User: The target is a DUF3077 domain-containing protein from Vibrio.

Target sequence: MSSENKGSISLLGSSTTHDRNLAVACALELIKADLNSTASHVGNRLDKHMSELSRYADKIETALNKK

Starting antibody Fv, numbered sequentially along each chain: VH: QVQLQESGPGLVKPSETLSLTCAVSGYSILGMYFWGWIRQPPGKGLEWIGSILLMEITVYNPSLKSRVTISVDTSKNQFSLKLSSVTAADTAVYYCAGLDIPIGSFSNWGQGTLVTVSS VL: QSVLTQPPSVSAAPGQKVTISCSGSSSNIGRYDVSWYQQLPGTAPKLLIYDNNKRPSGIPDRFSGSKSGTSATLGITGLQTGDEADYYCGTHDTKENTVFGGGTKLEIK

Predicted structure:
């Protein structure tokens, strides 16, 4: 993980307010980790993930009781 | 595919700490899941205990929060549950499960392990 | 008492259909998407429905879900003896995070 994105995830974990940008940053880190853990079809999987980014952020905020 | 397997003692004495581990295979524990623990007392319904994301971010059932710790060991691709000060009311089948972030629901479950709290 | 209320049991004959209700509030079903789980006897729960009405791969279209207001419904058509199980609704709640219904036992007669 990049140091900037790791910092954003830490802030989301400690935040008591809704911060959509932090949820999006968290989703991007998860996508990056997923793509790094499996090498096949990376371009297609990246396109799919990016089209779903806002929905992933919604799911993260919901599961953390921040939405 | 992602597979989960619980392990730990099946018998725990009152006032002690219940400790379970979930081994995740076929996917990285740092991937696109909240990793959770759910329990089911015999003949009863499901109760969510807590979940962890990215080894840092935990959420716990408010009724259990003071007694629960969930942690991750990335080197073993495992996550764990500790439940302190147990009583007979904590007797249950304990499931580990993955909440798939794209889906938003617990899509993958371990087979469950019965933990009995008894003297 | 469960935050989400389900009937304790329902029954129907093979080939028939059944619905299972899940009643919640504005703090859970009224706000968040609903999932449904099947628990066959002696096994772990399995996801049947997510996002109110979507089926994971491998779940046949005779399983369906819907949500209206603060209530959700699981529908099962063409009932088979293998559908005999406990069924749980689940969702999020603003205060309690992840919540489940009390479960409904489906009996096939």
């Amino acid at each position: 993980m990049s140091s900037e994105n790791k910092g954003s995830i830490s802030l989301l974990g400690s935040s008591t307010t809704h911060d959509r940008n932090l949820a999006v940053a968290c989703a991007l880190e998860l996508i990056k980790a997923d793509l790094n853990s499996t090498a096949s079809h990376v371009g297609n999987r990246l396109d799919k993930h990016m089209s779903e980014l806002s929905r992933y952020a919604d799911k993260i905020e919901t599961a953390l009781n921040k939405k | 595919q992602v597979q989960l397997q619980e392990s730990g003692p099946g018998l725990v004495k009152p006032s002690e700490t219940l400790s379970l581990t979930c081994a995740v295979s076929g996917y990285s524990i740092l991937g696109m899941y909240f990793w959770g623990w759910i329990r089911q007392p015999p003949g009863k319904g499901l109760e969510w205990i807590g979940s962890i994301l990215l080894m840092e971010i935990t959420v716990y059932n408010p009724s259990l929060k003071s007694r629960v710790t969930i942690s991750v060991d990335t080197s073993k691709n495992q996550f764990s549950l500790k439940l302190s000060s147990v009583t007979a009311a904590d007797t249950a089948v304990y499931y580990c499960a993955g909440l798939d972030i794209p889906i938003g629901s617990f899509s993958n479950w371990g087979q469950g392990t019965l933990v009995t709290v008894s003297s | 008492q469960s935050v989400l209320t389900q009937p304790p049991s329902v029954s129907a004959a093979p080939g028939q259909k059944v619905t299972i209700s899940c009643s919640g509030s504005s703090s859970n079903i009224g706000r968040y998407d609903v999932s449904w789980y099947q628990q066959l006897p002696g096994t772990a729960p399995k996801l049947l429905i997510y996002d109110n009405n979507k089926r994971p791969s491998g779940i046949p279209d005779r399983f369906s879900g819907s949500k209206s207001g603060t209530s959700a419904t699981l529908g099962i058509t063409g009932l088979q003896t293998g559908d005999e199980a406990d069924y749980y609704c689940g969702t999020h709640d603003t205060k309690e995070n992840t919540v489940f219904g009390g479960g409904t036992k489906l009996e096939i007669k």

All structures and binding effects discussed here are computed, not measured.

Are VH Leu54Val, VH Gly104Arg and VL Arg31Val bad news for binding?

Expert: Yes, predicted binding falls sharply, with no reliable pose. In the parent sequence, VH Leu54 packs against target Ile9 and Leu30, VL Arg31 hydrogen-bonds to the backbone of target Lys67, and VH Gly104 grazes target Lys59. Shorter side chains or repulsion from that lysine could be responsible.

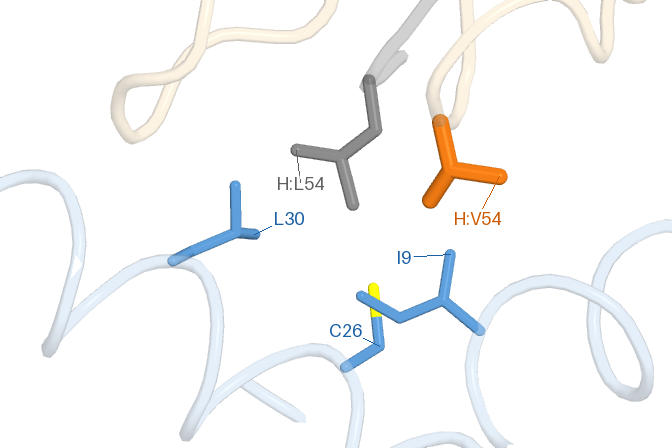
VH Leu54Val, overlaid on the parent pose near target Ile9, Cys26 and Leu30, with the old side chain gray, the new one orange and target residues blue. Throughout, dashed lines are the polar contacts of just the one model drawn; some don't hold up in repeat predictions, and the text doesn't count them.

User: Would VH Val59Phe strengthen the grip?

Expert: No, the predicted grip is far weaker, and the pose becomes uncertain. This CDR-H2 valine rests against target Leu64. Phenylalanine is also hydrophobic, so its bulk is the likelier problem.

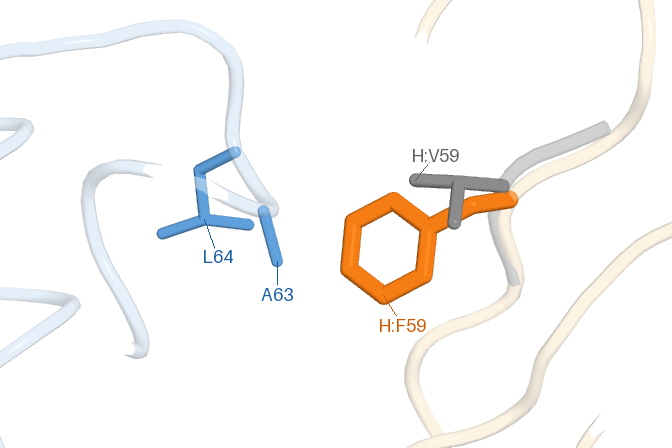
VH Val59Phe beside target Ala63 and Leu64.

User: Is the antibody worse after VH Met32Ile, Glu56Arg and Ile103Leu?

Expert: Yes, much worse in the prediction, which finds no convincing complex. VH Met32 lies against target Leu30, Asp34 and Tyr56, VH Glu56 hydrogen-bonds to target Ser10, and VH Ile103 brushes target Lys59. Branched isoleucine may fit less well than flexible methionine, but this variant cannot separate the mutations.

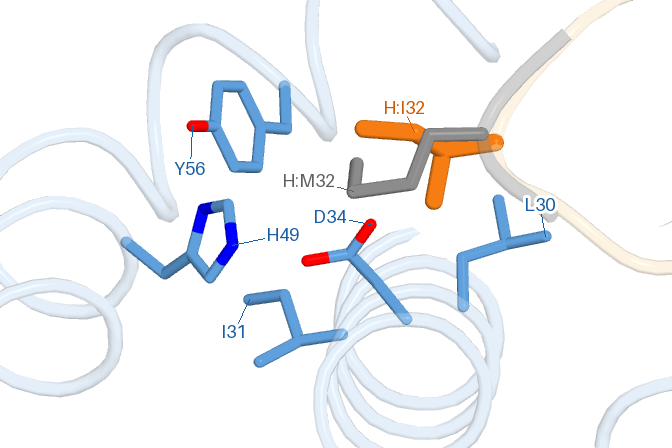
VH Met32Ile, overlaid on the parent pose near target Leu30, Asp34 and Tyr56.

User: Do VH Tyr27Val, Leu30Arg and Gly104Thr hurt binding?

Expert: Yes, the predicted loss is large, leaving no dependable pose. Valine cannot make the hydrogen bond from VH Tyr27 to target Asp34. VH Leu30 and Gly104 hardly touch the target, though their replacements could also contribute.

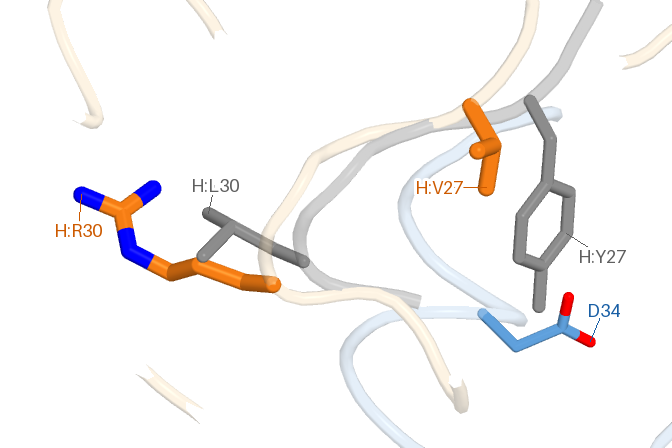
VH Leu30Arg and Tyr27Val with target Asp34.

User: Would VL Tyr32Arg tighten binding?

Expert: No, computed binding weakens greatly and the placement is unresolved. This CDR-L1 tyrosine packs against target Thr62 and hydrogen-bonds to the backbone of target Lys67. Arginine replaces a ring with a positive charge, which probably suits this lysine-rich end of the target poorly.

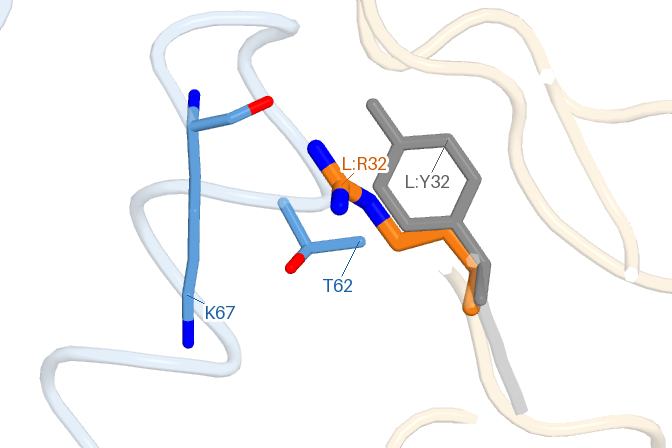
VL Tyr32Arg, overlaid on the parent pose near target Thr62 and Lys67.

User: Do VH Met32Leu, VH Leu54Tyr and VL Asp51Arg make a worse binder?

Expert: Yes, a far worse one as modelled, without a trustworthy pose. VL Asp51 forms a salt bridge with target Lys59, so arginine would turn attraction into repulsion. Both VH mutations also reshape side chains that meet target Leu30, so the cause remains open.

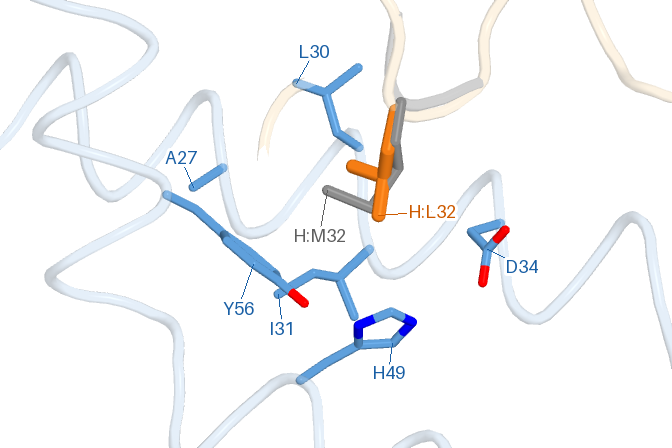
VH Met32Leu, overlaid on the parent pose near target Leu30, Ile31, Asp34 and Tyr56.

User: Is VH Ile101Phe bad news?

Expert: Yes, predicted binding drops steeply, and no clear pose emerges. This CDR-H3 isoleucine packs against Tyr56 and Ile60, neighbors on one face of a target helix. A rigid ring may be too large for that space.

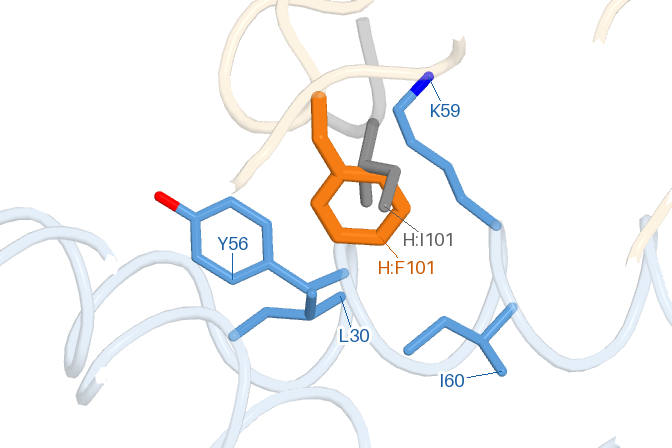
VH Ile101Phe among target Leu30, Tyr56, Lys59 and Ile60.

User: Would VH Phe34Ile improve the hold on the target?

Expert: Yes, it strengthens predicted binding, and this variant becomes the parent sequence. The CDR-H1 phenylalanine packs against target Ile60, Ala63 and Leu64, whereas isoleucine only grazes Ala63. VH Leu54 gains target Cys26, while VH Ile57 loses target Gly13. The smaller residue may let its neighbors settle better.

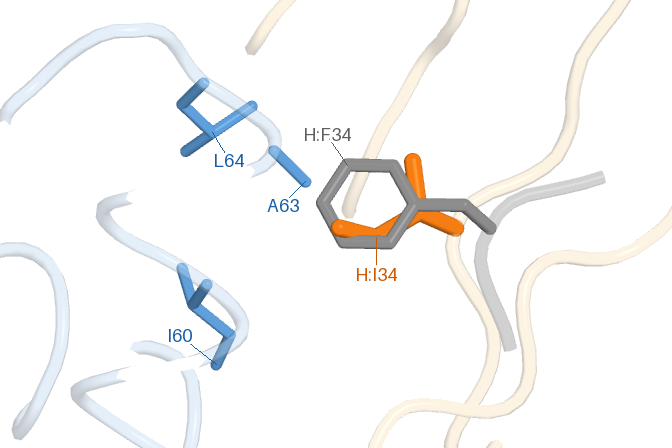
VH Phe34Ile facing target Ile60, Ala63 and Leu64.

User: Is the binder worse with VH Leu30Val?

Expert: No, it is predicted to bind about the same, so the parent sequence stays. Leucine only skims target Leu30 and Ala33, and valine makes no lasting contact. There seems little to lose at this edge of the site.

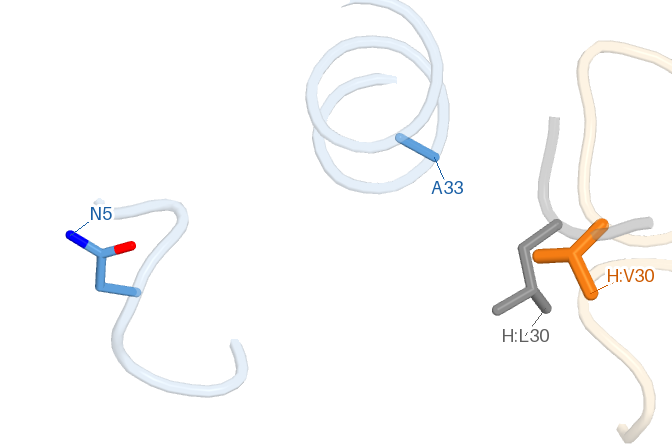
VH Leu30Val near target Asn5 and Ala33.

User: Does VH Leu53Val harm binding?

Expert: No, the computed effect is neutral, and the mutation is not kept. The CDR-H2 leucine touches target Cys26 and Leu30, and valine retains only Leu30. VH Ile34 gains target Ile60, while VH Leu54 and Ile57 lose target Ile9. The hydrophobic patch appears to accommodate this trimming.

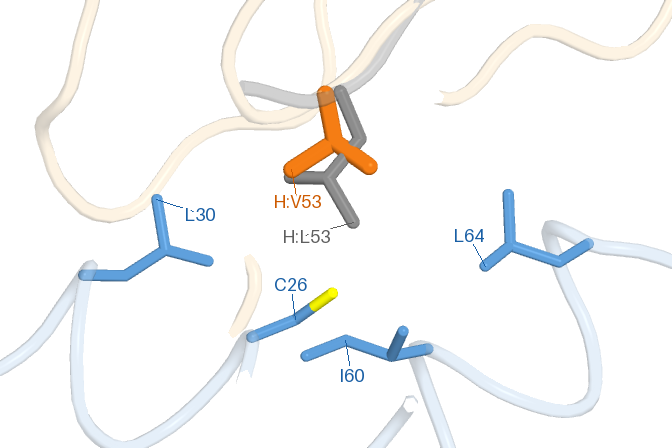
VH Leu53Val with target Cys26, Leu30, Ile60 and Leu64.

User: Would VH Ile101Tyr strengthen the grip?

Expert: No, the modelled grip weakens severely, with no settled pose. Tyrosine, like phenylalanine, puts a ring where isoleucine meets target Tyr56 and Ile60. The shared result suggests that shape matters more than the hydroxyl.

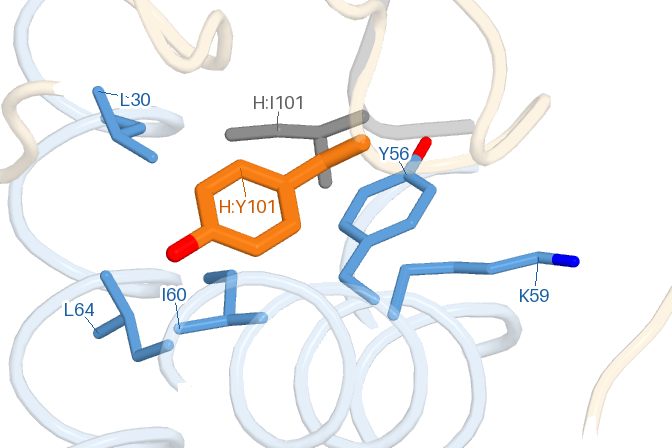
VH Ile101Tyr, overlaid on the parent pose near target Leu30, Tyr56 and Ile60.

User: Is binding worse after VH Val59Ala, VH Gly104Ala and VL Asp33Arg?

Expert: Yes, far worse by prediction, and the pose is doubtful. Alanine shortens the side chain that meets target Leu64. VH Gly104 and VL Asp33 both lightly touch target Lys59, where added bulk or reversed charge could be costly. No mutation can be singled out.

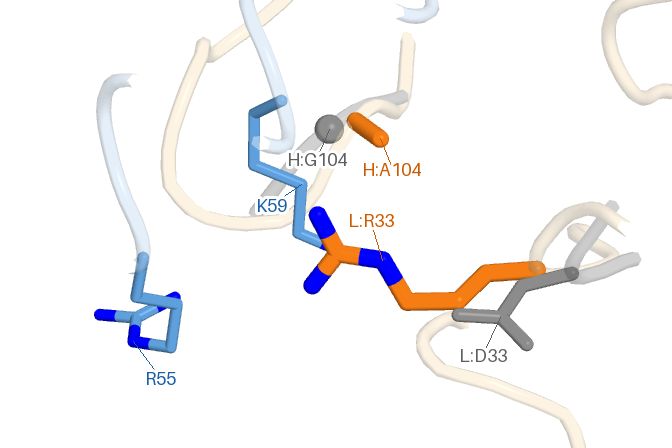
VL Asp33Arg and VH Gly104Ala, overlaid on the parent pose near target Arg55 and Lys59.

User: Are VH Tyr27Phe, Leu30Phe and Ile34Thr bad news?

Expert: Yes, predicted binding collapses, with no credible pose. VH Phe27 lacks the hydroxyl for bonding to target Asp34. The other two positions make only glancing contacts, but a bulkier VH Phe30 or a polar VH Thr34 beside target Ala63 could also interfere.

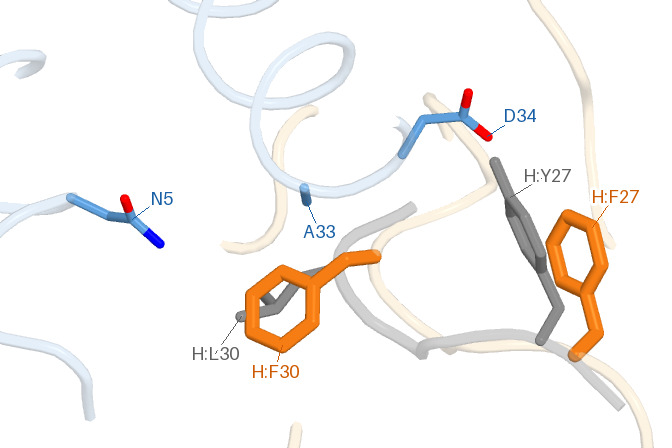
VH Leu30Phe and Tyr27Phe, overlaid on the parent pose near target Asn5, Ala33 and Asp34.

User: Would VL Asn97Lys make binding stronger?

Expert: Yes, predicted binding improves, giving a new parent sequence. The CDR-L3 asparagine hydrogen-bonds to target Asn65 and the backbone of target Ala63, whereas lysine keeps only the packing against Asn65. VL Tyr32 gains packing on target Lys67, but VL Thr94 loses its backbone hydrogen bond to Asn65, and VH Leu54 and Ile57 leave target Ile9. These contacts do not readily explain the gain.

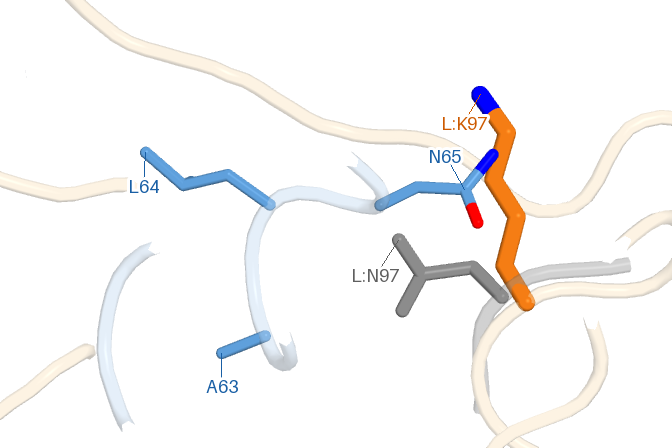
VL Asn97Lys beside target Ala63, Leu64 and Asn65.

User: Do VH Leu99Ile, VH Ile103Leu and VL Tyr32His leave a worse binder?

Expert: No, computed binding is about level, and the parent sequence is retained. VH positions 99 and 103 still just brush target Ala63 and Lys59, respectively. VL His32 loses tyrosine's hydrogen bond and barely reaches target Thr62 and Lys67. That bond thus looks dispensable here, and a mostly uncharged ring may suit the spot better than arginine.

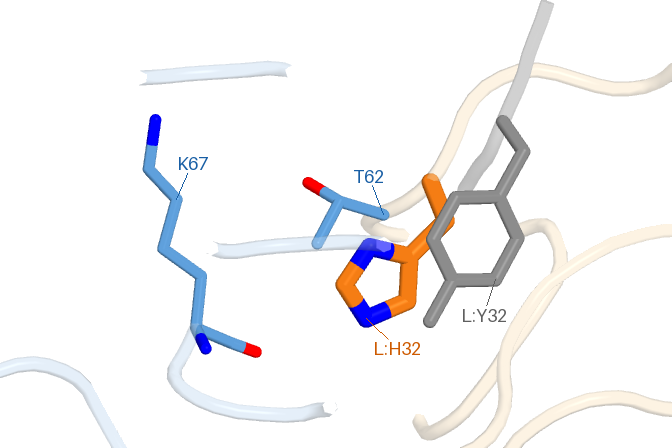
VL Tyr32His near target Thr62 and Lys67.

User: Is VH Met32Gly damaging?

Expert: Yes, the predicted damage is large. This CDR-H1 methionine now packs against target Leu30, Ile31, Asp34 and Tyr56, while glycine scarcely touches Leu30. VH Tyr27 also loses its hydrogen bond to Asp34. The long side chain seems both to fill space and to steady the loop.

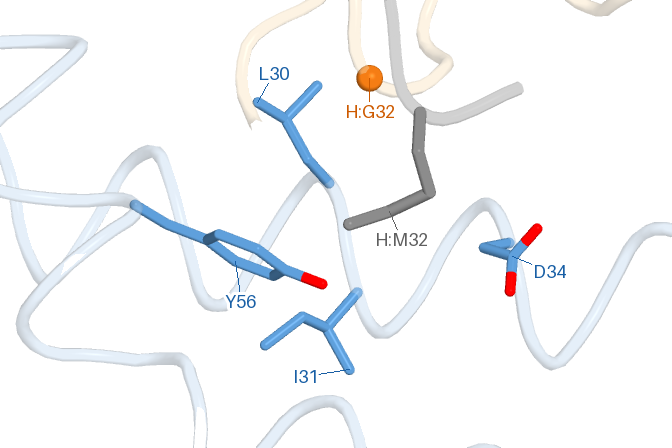
VH Met32Gly with target Leu30, Ile31, Asp34 and Tyr56.

User: Would VH Met32Ala, VL His92Phe and VL Lys97Asn strengthen the grip?

Expert: No, the predicted grip is much weaker, with no secure pose. Alanine removes most of the methionine's reach. Phenylalanine cannot reproduce the hydrogen bonds from VL His92 to target Asn65 and the backbone of target Thr62, and VL Lys97Asn reverses an earlier gain. All three may contribute.

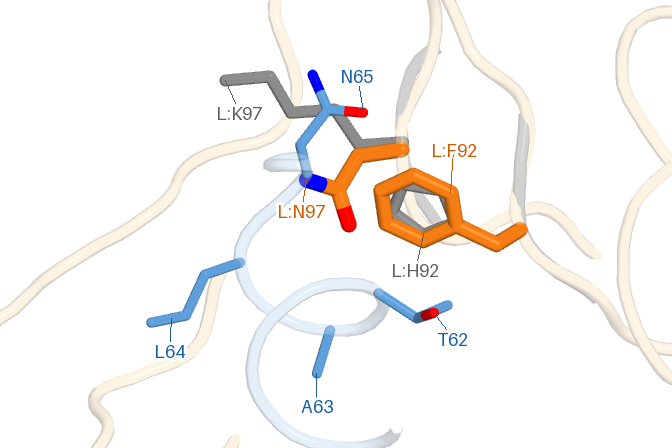
VL His92Phe and Lys97Asn, overlaid on the parent pose near target Thr62, Ala63 and Asn65.

User: Is the antibody worse after VH Asp100Ser, VH Ile103Asp and VL His92Gln?

Expert: No, it is predicted to bind far better, and all three are kept. VH position 100 makes no steady contact before or after. VH Asp103 only grazes target Lys59, as isoleucine does, though its charge may complement that lysine. VL Gln92 still packs against target Thr62 but gives up histidine's hydrogen bonds and its packing on target Asn65, while VL Thr94 regains its backbone bond to Asn65. The contacts do not explain so large a gain, and no single mutation can take credit.

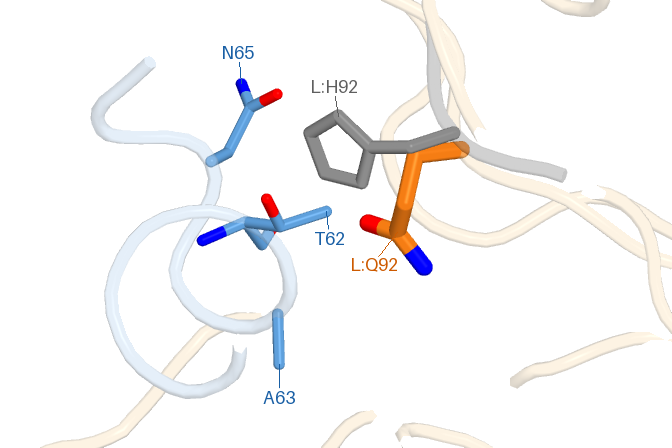
VL His92Gln near target Thr62, Ala63 and Asn65.

User: Which design is best overall, and what does this target want?

Expert: The best carries VH Phe34Ile, Asp100Ser and Ile103Asp with VL His92Gln and Asn97Lys. It is predicted to bind far better than the starting antibody, with a confidently modelled interface.

Final sequence: VH: QVQLQESGPGLVKPSETLSLTCAVSGYSILGMYIWGWIRQPPGKGLEWIGSILLMEITVYNPSLKSRVTISVDTSKNQFSLKLSSVTAADTAVYYCAGLSIPDGSFSNWGQGTLVTVSS VL: QSVLTQPPSVSAAPGQKVTISCSGSSSNIGRYDVSWYQQLPGTAPKLLIYDNNKRPSGIPDRFSGSKSGTSATLGITGLQTGDEADYYCGTQDTKEKTVFGGGTKLEIK

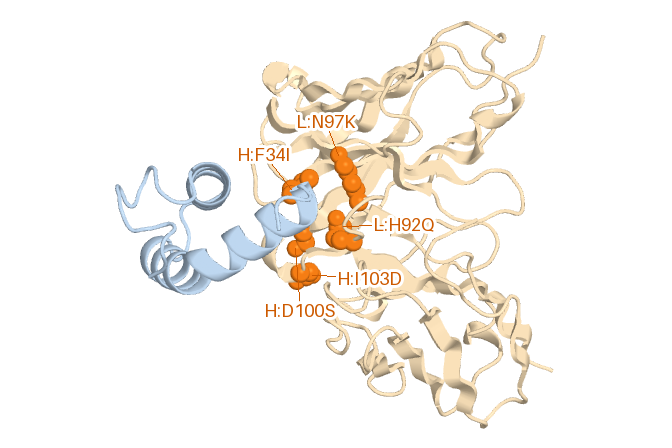
The final complex, with the target pale blue, the binder pale orange and side chains that differ from the start as orange spheres.

The predictions favor nonaromatic hydrophobic side chains against the target's helices. VH Met32 spans target Leu30, Ile31, Asp34, His49 and Tyr56, and VH Ile101 meets target Leu30, Tyr56 and Ile60. VH Leu53 and Leu54 cover target Cys26 and Leu30, while VH Ile57 and Val59 meet target Leu64. At VH position 34, isoleucine is preferred to phenylalanine.

Around this core, the favored design has VH Tyr27 hydrogen-bonding to target Asp34, the VH Pro102 backbone bonding to target Arg55, and acidic VL Asp33 and Asp51 forming salt bridges with target Lys59. VL Tyr32, Gln92, Thr94 and Lys97 hold the target's end, from Thr62 to Lys67, with side chains capable of both packing and polar contact.

The clearest things to avoid are aromatic rings at VH positions 59 and 101, glycine at VH position 32 and arginine at VL position 32. Arginine near target Lys59, replacing VH Gly104 and removing the VH Tyr27 hydroxyl also look unfavorable, though that evidence comes only from combined mutations.